Student: The target is Skp-like protein, with this sequence: MRKFTQFVLITAAIMAAPSAFAEMKIAVLNYQMALLESDAAKQYAVDAEKKFGPQLNKLKNLERDAKALQDKLVSNGSKMSQGDREKAELDFKQKARDFQFQSKELNESKAAADRDMLKKLKPKLDQAVEETIKKGGYDMVIERGAVVDVKPQYDITRQVIERMNQLR

The starting minibinder is: MTLEEYFEENPEELQKFIEILGEIIDELDPNSGKYFFFAEILFELQDISVKNISNPSSFAAALKELLQ

The predicted pose of the binder on its target:
Amino acid sequence: MRKFTQFVLITAAIMAAPSAFAEMKIAVLNYQMALLESDAAKQYAVDAEKKFGPQLNKLKNLERDAKALQDKLVSNGSKMSQGDREKAELDFKQKARDFQFQSKELNESKAAADRDMLKKLKPKLDQAVEETIKKGGYDMVIERGAVVDVKPQYDITRQVIERMNQLR
Amino acid sequence: MTLEEYFEENPEELQKFIEILGEIIDELDPNSGKYFFFAEILFELQDISVKNISNPSSFAAALKELLQ
Repeated sequence: MRKFTQFVLITAAIMAAPSAFAEMKIAVLNYQMALLESDAAKQYAVDAEKKFGPQLNKLKNLERDAKALQDKLVSNGSKMSQGDREKAELDFKQKARDFQFQSKELNESKAAADRDMLKKLKPKLDQAVEETIKKGGYDMVIERGAVVDVKPQYDITRQVIERMNQLR
Repeated sequence: MTLEEYFEENPEELQKFIEILGEIIDELDPNSGKYFFFAEILFELQDISVKNISNPSSFAAALKELLQ
């Protein structure tokens, strides 16, 4: 019965076809965490603190001194002479203006340095992600922020960090 | 969302508000209740500005902008 034998073989092939569709292998990645917890980003944080720390301390001192002048004007202003009050008001305005200028300058400098470091780190992170996906055989990677919750075994963030730290 | 959290994510807006408040205060009578009211707000914003520089919020904000 040649037609019966062909039907059995075709039916067996059809029944085997669904078993050939492997499950989609999906991973979740916290892209921001992978970057920020890398050795390069941690070293940058140390370098940035050393570079910007002195000016940050100047800002803290300006804020402290300006607050002290405000407290003096609020608590003792009616008891101060006109000359002493005017001097304290001018000193307060000068410290507030100095803070505004130095804060803007420091924020702009820090923001530019952060962007420059990200331009250097992003290609390395993207390479680490690509290599981790290839090694793990993942078909799709979803940003952690796009999911409500995920089991830890699907999260490749640690593996990406490790790979990024190996790249030069 | 708190004011601190908003300005942590939006540091450019924080600097704009500090500049505007400084301009308002420069025009006010220093003996007025308005002067001290706006000065107190200015110090709250200045404190947030100092905190933002000393933590990684600006780096995170730059990364968020890059990922858009």

Tutor: All structures and binding outcomes here are computed predictions, not measurements.

Student: Characterise the binding outcome of Q46F, in the binder's helix 3.

Tutor: Gln46 rests against target Phe99. Predicted binding is impaired, so the starting design stays. The variant has no reliable placement on the target, leaving no contacts to explain why.

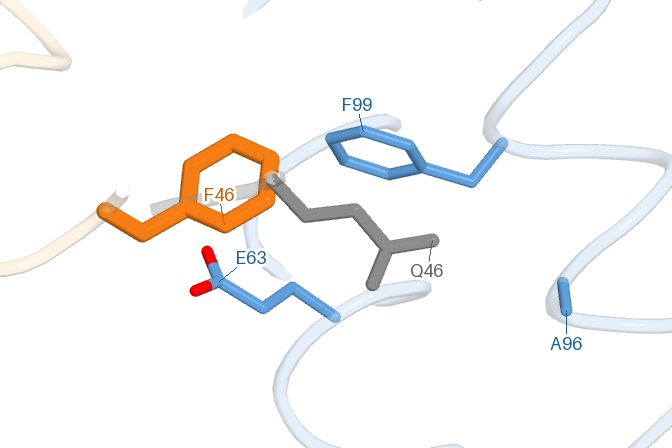
Q46F laid onto the earlier design's pose, with the old side chain gray, the new one orange, and target Glu63, Ala96 and Phe99 blue. Each close-up shows one of several predicted models, with close polar atoms joined by dashes; the text counts only contacts that most of the models share.

Student: Suppose someone swaps in A39Q and A60K. Is that an upgrade?

Tutor: Ala39 in helix 3 touches target Phe92, and Ala60 in helix 4 grazes target Gln32. Yes, a predicted upgrade, and both are kept. Gln39 reaches target Gln70 as well as Phe92, Lys60 meets target Leu36, and binder Asp47 gains a salt bridge to target Lys67. Longer side chains probably fill spare room, though neither earns the credit alone.

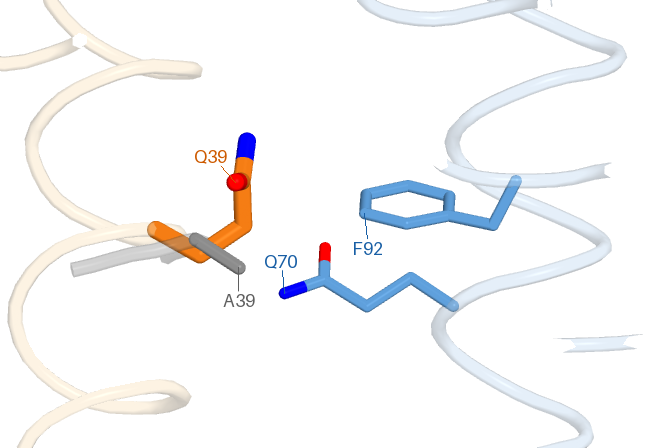
A39Q beside target Gln70 and Phe92.

Student: If E19S and L67T are the only differences from the best design so far, does binding remain the same?

Tutor: Glu19 in helix 2 forms a salt bridge with target Lys104, and Leu67 in helix 4 touches target Tyr31. Yes, predicted binding is about the same, and neither is kept. Thr67 still meets that tyrosine, while Ser19 has no steady partner. The lost bridge seems dispensable.

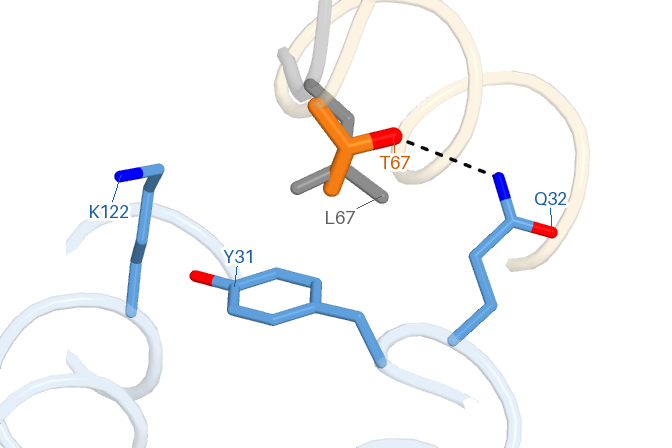
L67T near target Tyr31, Gln32 and Lys122.

Student: Before I put D26Y, N31W and L66N on the order sheet, do they hurt binding?

Tutor: Asp26 in helix 2 pairs with target Arg97, loop residue Asn31 hydrogen-bonds to target Arg85, and Leu66 in helix 4 lies against target Leu118 and Lys122. Yes, predicted binding suffers, so all are dropped. No convincing complex emerges. Lost charge pairing, added loop bulk or lost hydrophobic contact could each be responsible.

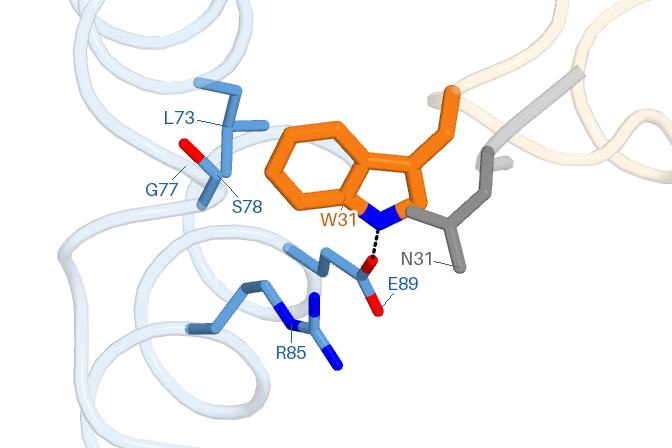
N31W with target Leu73, Arg85 and Glu89.

Student: Tighter or looser after E40Y and I53F, both in helix 3?

Tutor: Glu40 skims target Gln70, while Ile53 nestles among target Leu56, Leu106 and Asn107. Looser, by prediction, and neither is kept. The binder's placement becomes uncertain. An aromatic ring may crowd either site, but the two effects cannot be separated.

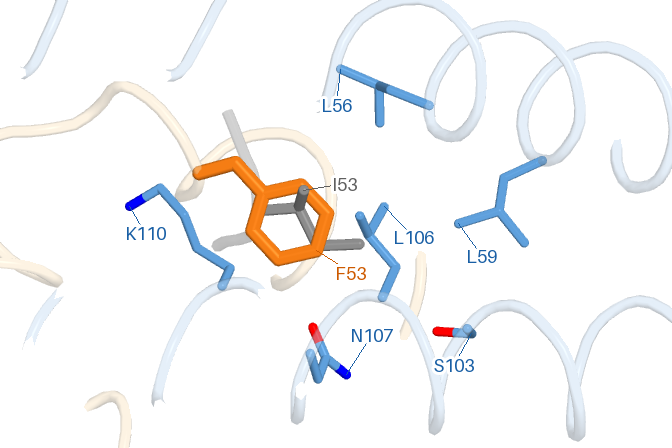
I53F among target Leu56, Leu106 and Asn107.

Student: What is the binding outcome of D26S, Q39E and L67R?

Tutor: Asp26 pairs with target Arg97, Gln39 touches target Gln70 and Phe92, and Leu67 meets target Tyr31. Modelled binding is impaired, and all are discarded. Without a dependable structure, I can only suspect the lost salt bridge or the cost of partly burying new charges.

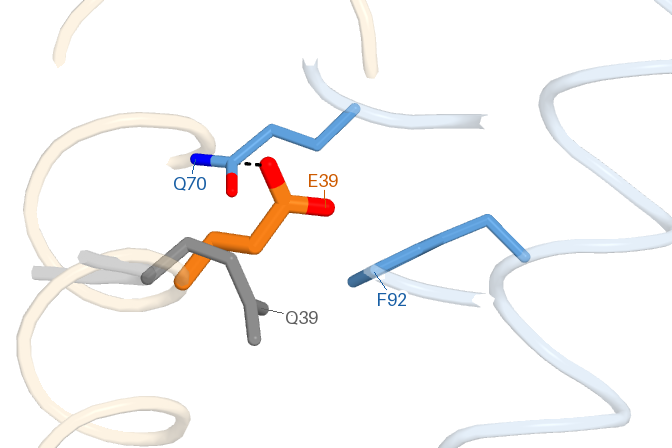
Q39E beside target Gln70 and Phe92.

Student: Would swapping in G22I be an upgrade?

Tutor: Gly22 in helix 2 has no stable contact with the target. Yes, a large predicted upgrade, and it is carried forward. Ile22 lies against target Ala96, Arg97 and Gln100. It probably fills a gap with hydrophobic surface, and replacing glycine may also steady the helix. The gain comes even though binder Glu19 and Asp26 lose their salt bridges to target Lys104 and Arg97.

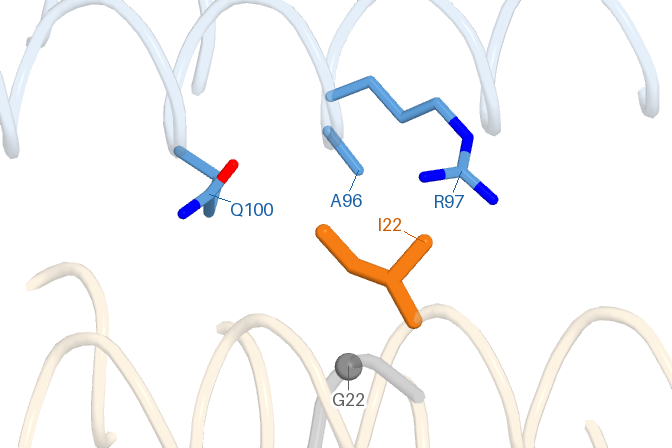
G22I with target Ala96, Arg97 and Gln100.

Student: With only Q46F, I53L and L66F changed, does binding remain the same?

Tutor: Gln46 now touches target Glu63 and Phe99. Ile53 meets target Leu56, Leu106 and Asn107, and Leu66 meets target Leu118 and Lys122. No, it is expected to increase, and all three join the best design so far.

Phe46 adds target Ala96, Leu53 trades target Leu56 for Lys110, and Phe66 keeps the same partners. Broader nonpolar contact may help. Q46F alone fares worse in the starting design, so either its surroundings matter or the other substitutions outweigh it.

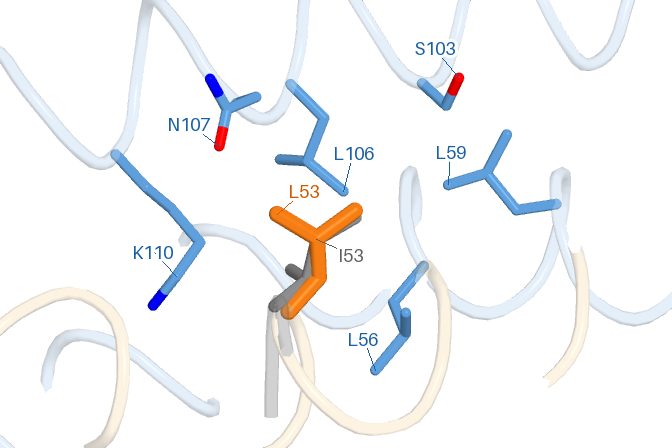
I53L among target Leu56, Leu106, Asn107 and Lys110.

Student: Before I order Q15M, D47N and V50Q, do they hurt binding?

Tutor: Gln15 in helix 2 hydrogen-bonds to target Ser103 and the Lys104 backbone. In helix 3, Asp47 pairs with target Lys67 close to the target's like-charged Glu63, and Val50 touches target Lys60 and Phe99. No, the prediction is essentially neutral, and none is kept. Met15 retains contact without the hydrogen bonds, Asn47 sheds both attraction and repulsion, and Gln50 hydrogen-bonds to target Glu63. Gains and losses may cancel.

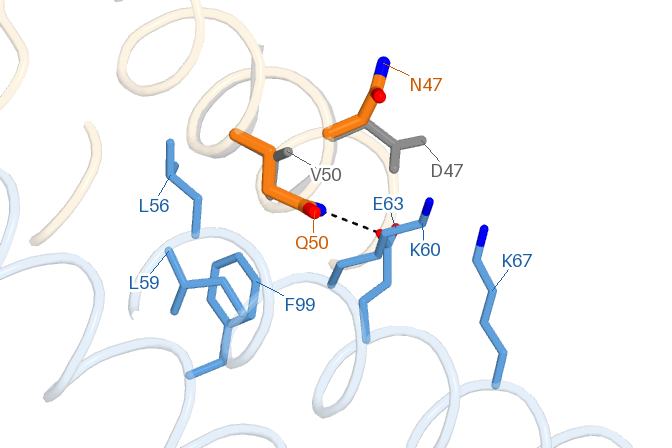
V50Q and D47N near target Lys60, Glu63, Lys67 and Phe99.

Student: Tighter or looser after E19I, P30K and D47E?

Tutor: Glu19 touches target Gln100, loop residue Pro30 touches target Glu89, and Asp47 sits by target Glu63 and Lys67. Neither, really, in the prediction, so none is adopted. Each replacement keeps those neighbours. Lys30 forms no salt bridge, and Glu47 faces the same mixed charges, which may explain the tie.

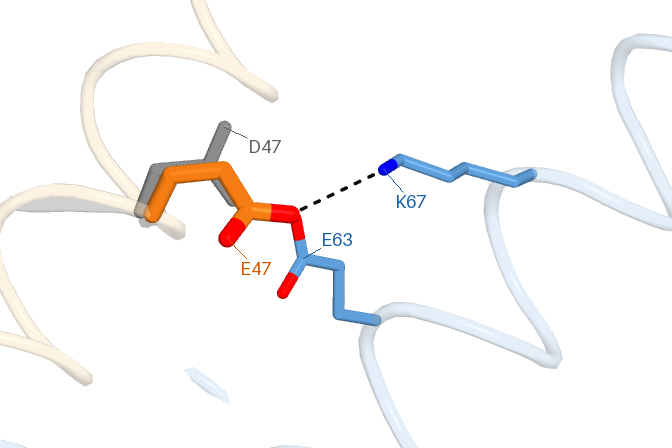
D47E beside target Glu63 and Lys67.

Student: Characterise the outcome of F36Y and L53M.

Tutor: Phe36 in helix 3 covers target Gln70, Leu73 and Val74, and Leu53 meets target Leu106, Asn107 and Lys110. Computed binding is about unchanged, and neither is kept. Tyr36 adds a hydrogen bond involving backbone with target Gln70, Met53 exchanges target Lys110 for Ser103, and binder Asp47 loses its salt bridge. Both replacements apparently supply similar packing.

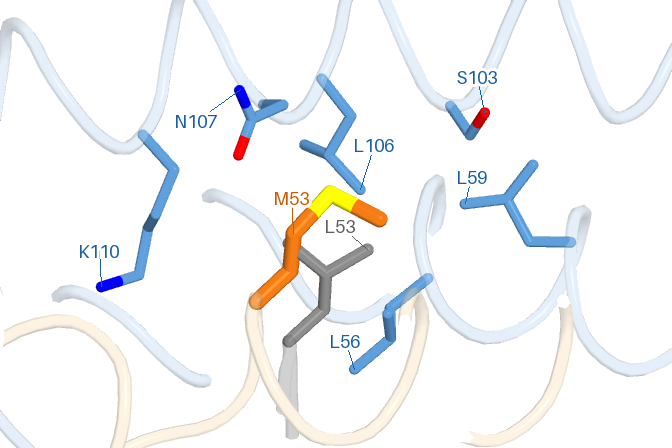
L53M among target Ser103, Leu106, Asn107 and Lys110.

Student: Suppose someone swaps in D26E. An upgrade?

Tutor: Asp26 leans on target Lys93 and again pairs with target Arg97. No, the prediction is more of a wash, so Asp26 stays. Glu26 makes the same contacts, suggesting that either length of acid can reach.

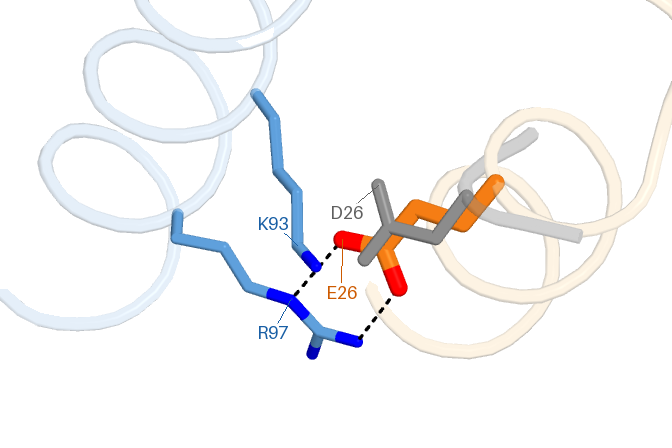
D26E beside target Lys93 and Arg97.

Student: If L63V is the only difference, does binding remain the same?

Tutor: Leu63 in helix 4 contacts target Gln32, Leu36 and Leu118. Yes, it is expected to stay about level, and Leu63 remains. Val63 gives up target Leu118 but picks up Leu35, so this patch seems to tolerate a smaller hydrophobic residue.

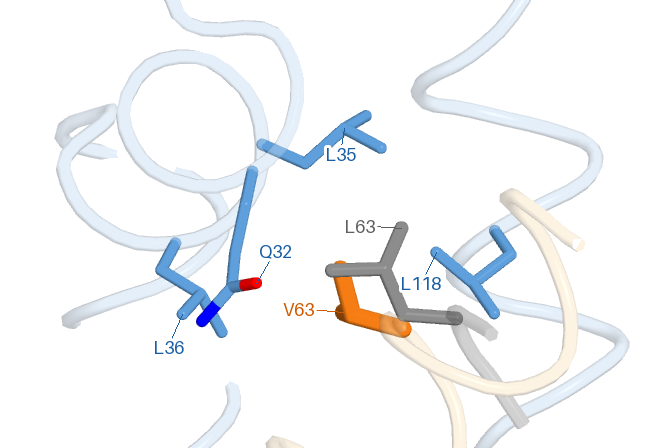
L63V with target Gln32, Leu35, Leu36 and Leu118.

Student: Before N55D and L67I go on the order sheet, do they hurt?

Tutor: Loop residue Asn55 only brushes target Lys110, and Leu67 rests on target Tyr31. No, they are essentially neutral as modelled, and are left out. Asp55 hardly engages the lysine despite its opposite charge, and Ile67 loses steady contact, suggesting that the tyrosine contributes little.

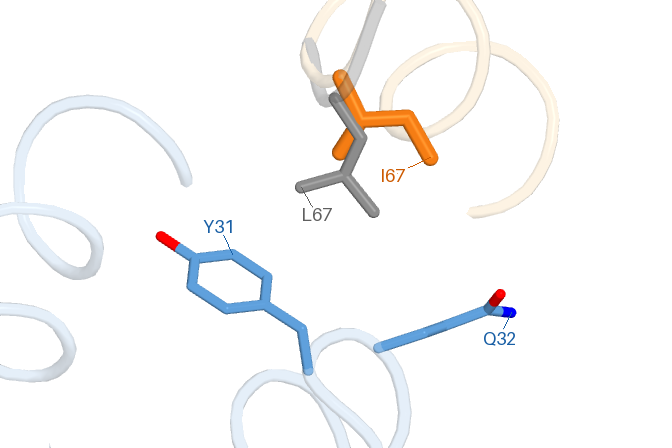
L67I near target Tyr31 and Gln32.

Student: Tighter or looser after D26N and F43L?

Tutor: Asp26 contacts target Lys93 and Arg97, while Phe43 in helix 3 sits among target Ala66, Lys67, Gln70 and Phe92. Neither, by prediction, so the best design so far stands. Asn26 loses the salt bridge, and Leu43 keeps the ring's partners. Neither that charge nor that ring appears essential.

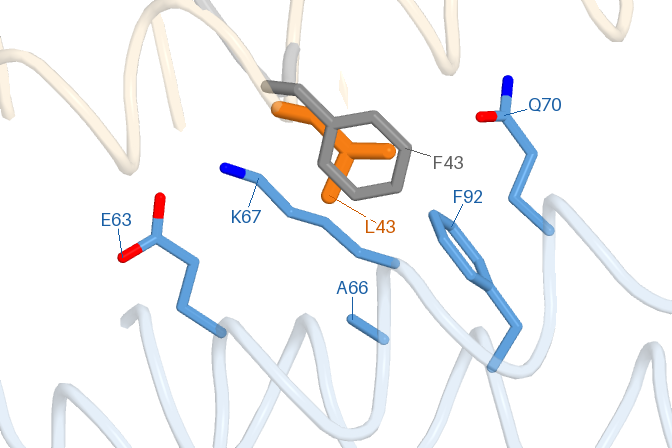
F43L among target Ala66, Lys67, Gln70 and Phe92.

Student: Characterise the outcome of D26E with N55S.

Tutor: Asp26 touches target Lys93 and pairs with target Arg97, and Asn55 grazes target Lys110. Predicted binding improves, and both are kept. Their own contacts hardly change, but the binder's loop adjusts: Ser57 takes over from Ser58 in hydrogen-bonding to target Asp114, Ser58 gains a backbone hydrogen bond with target Gln32, and Phe59 adds target Leu35. Since D26E alone is neutral, Ser55 probably helps the loop settle, though it may need Glu26 alongside.

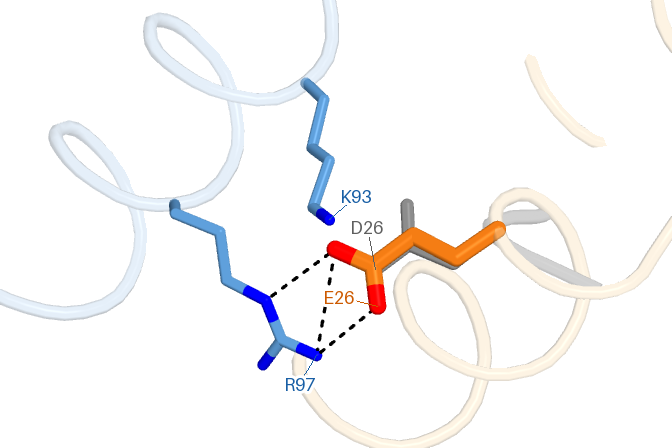
D26E with target Lys93 and Arg97.

Student: Which design is best overall?

Tutor: The one carrying G22I, D26E, A39Q, Q46F, I53L, N55S, A60K and L66F. It is predicted to bind far better than the start, with a confidently modelled interface: MTLEEYFEENPEELQKFIEILIEIIEELDPNSGKYFFFQEILFELFDISVKNLSSPSSFKAALKEFLQ

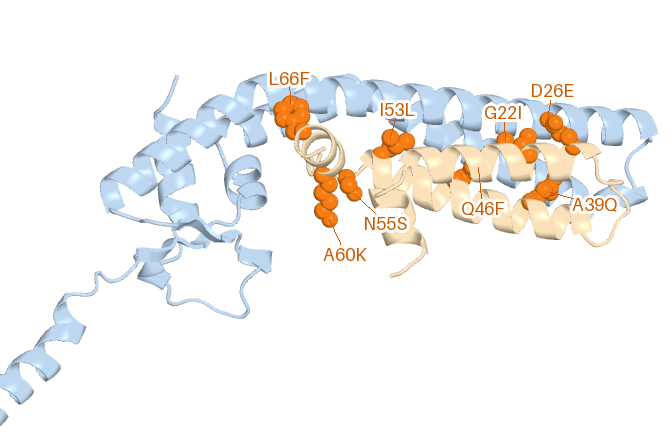
The whole final complex, with the target pale blue, the binder pale orange and side chains that differ from the start as orange spheres.

Student: What does this target want from a binder?

Tutor: The predictions favor broad hydrophobic contact. The clearest gain is isoleucine at binder position 22, against target Ala96, Arg97 and Gln100. Helix 3 carries nonpolar side chains at 36, 43, 46, 50 and 53, with glutamine at 39 hydrogen-bonding to target Gln70. Binder Phe59, Leu63 and Phe66 gather around target Leu118, although position 59 is never varied.

Serine at binder position 55 is favored together with glutamate at 26, while individual salt bridges seem replaceable. The predictions discourage Q46F alone in the starting design, and the combinations that put aromatics at 26 and 31 with asparagine at 66, aromatics at 40 and 53, or charges at 39 and 67 with serine at 26. Which member of each group does the harm remains unresolved.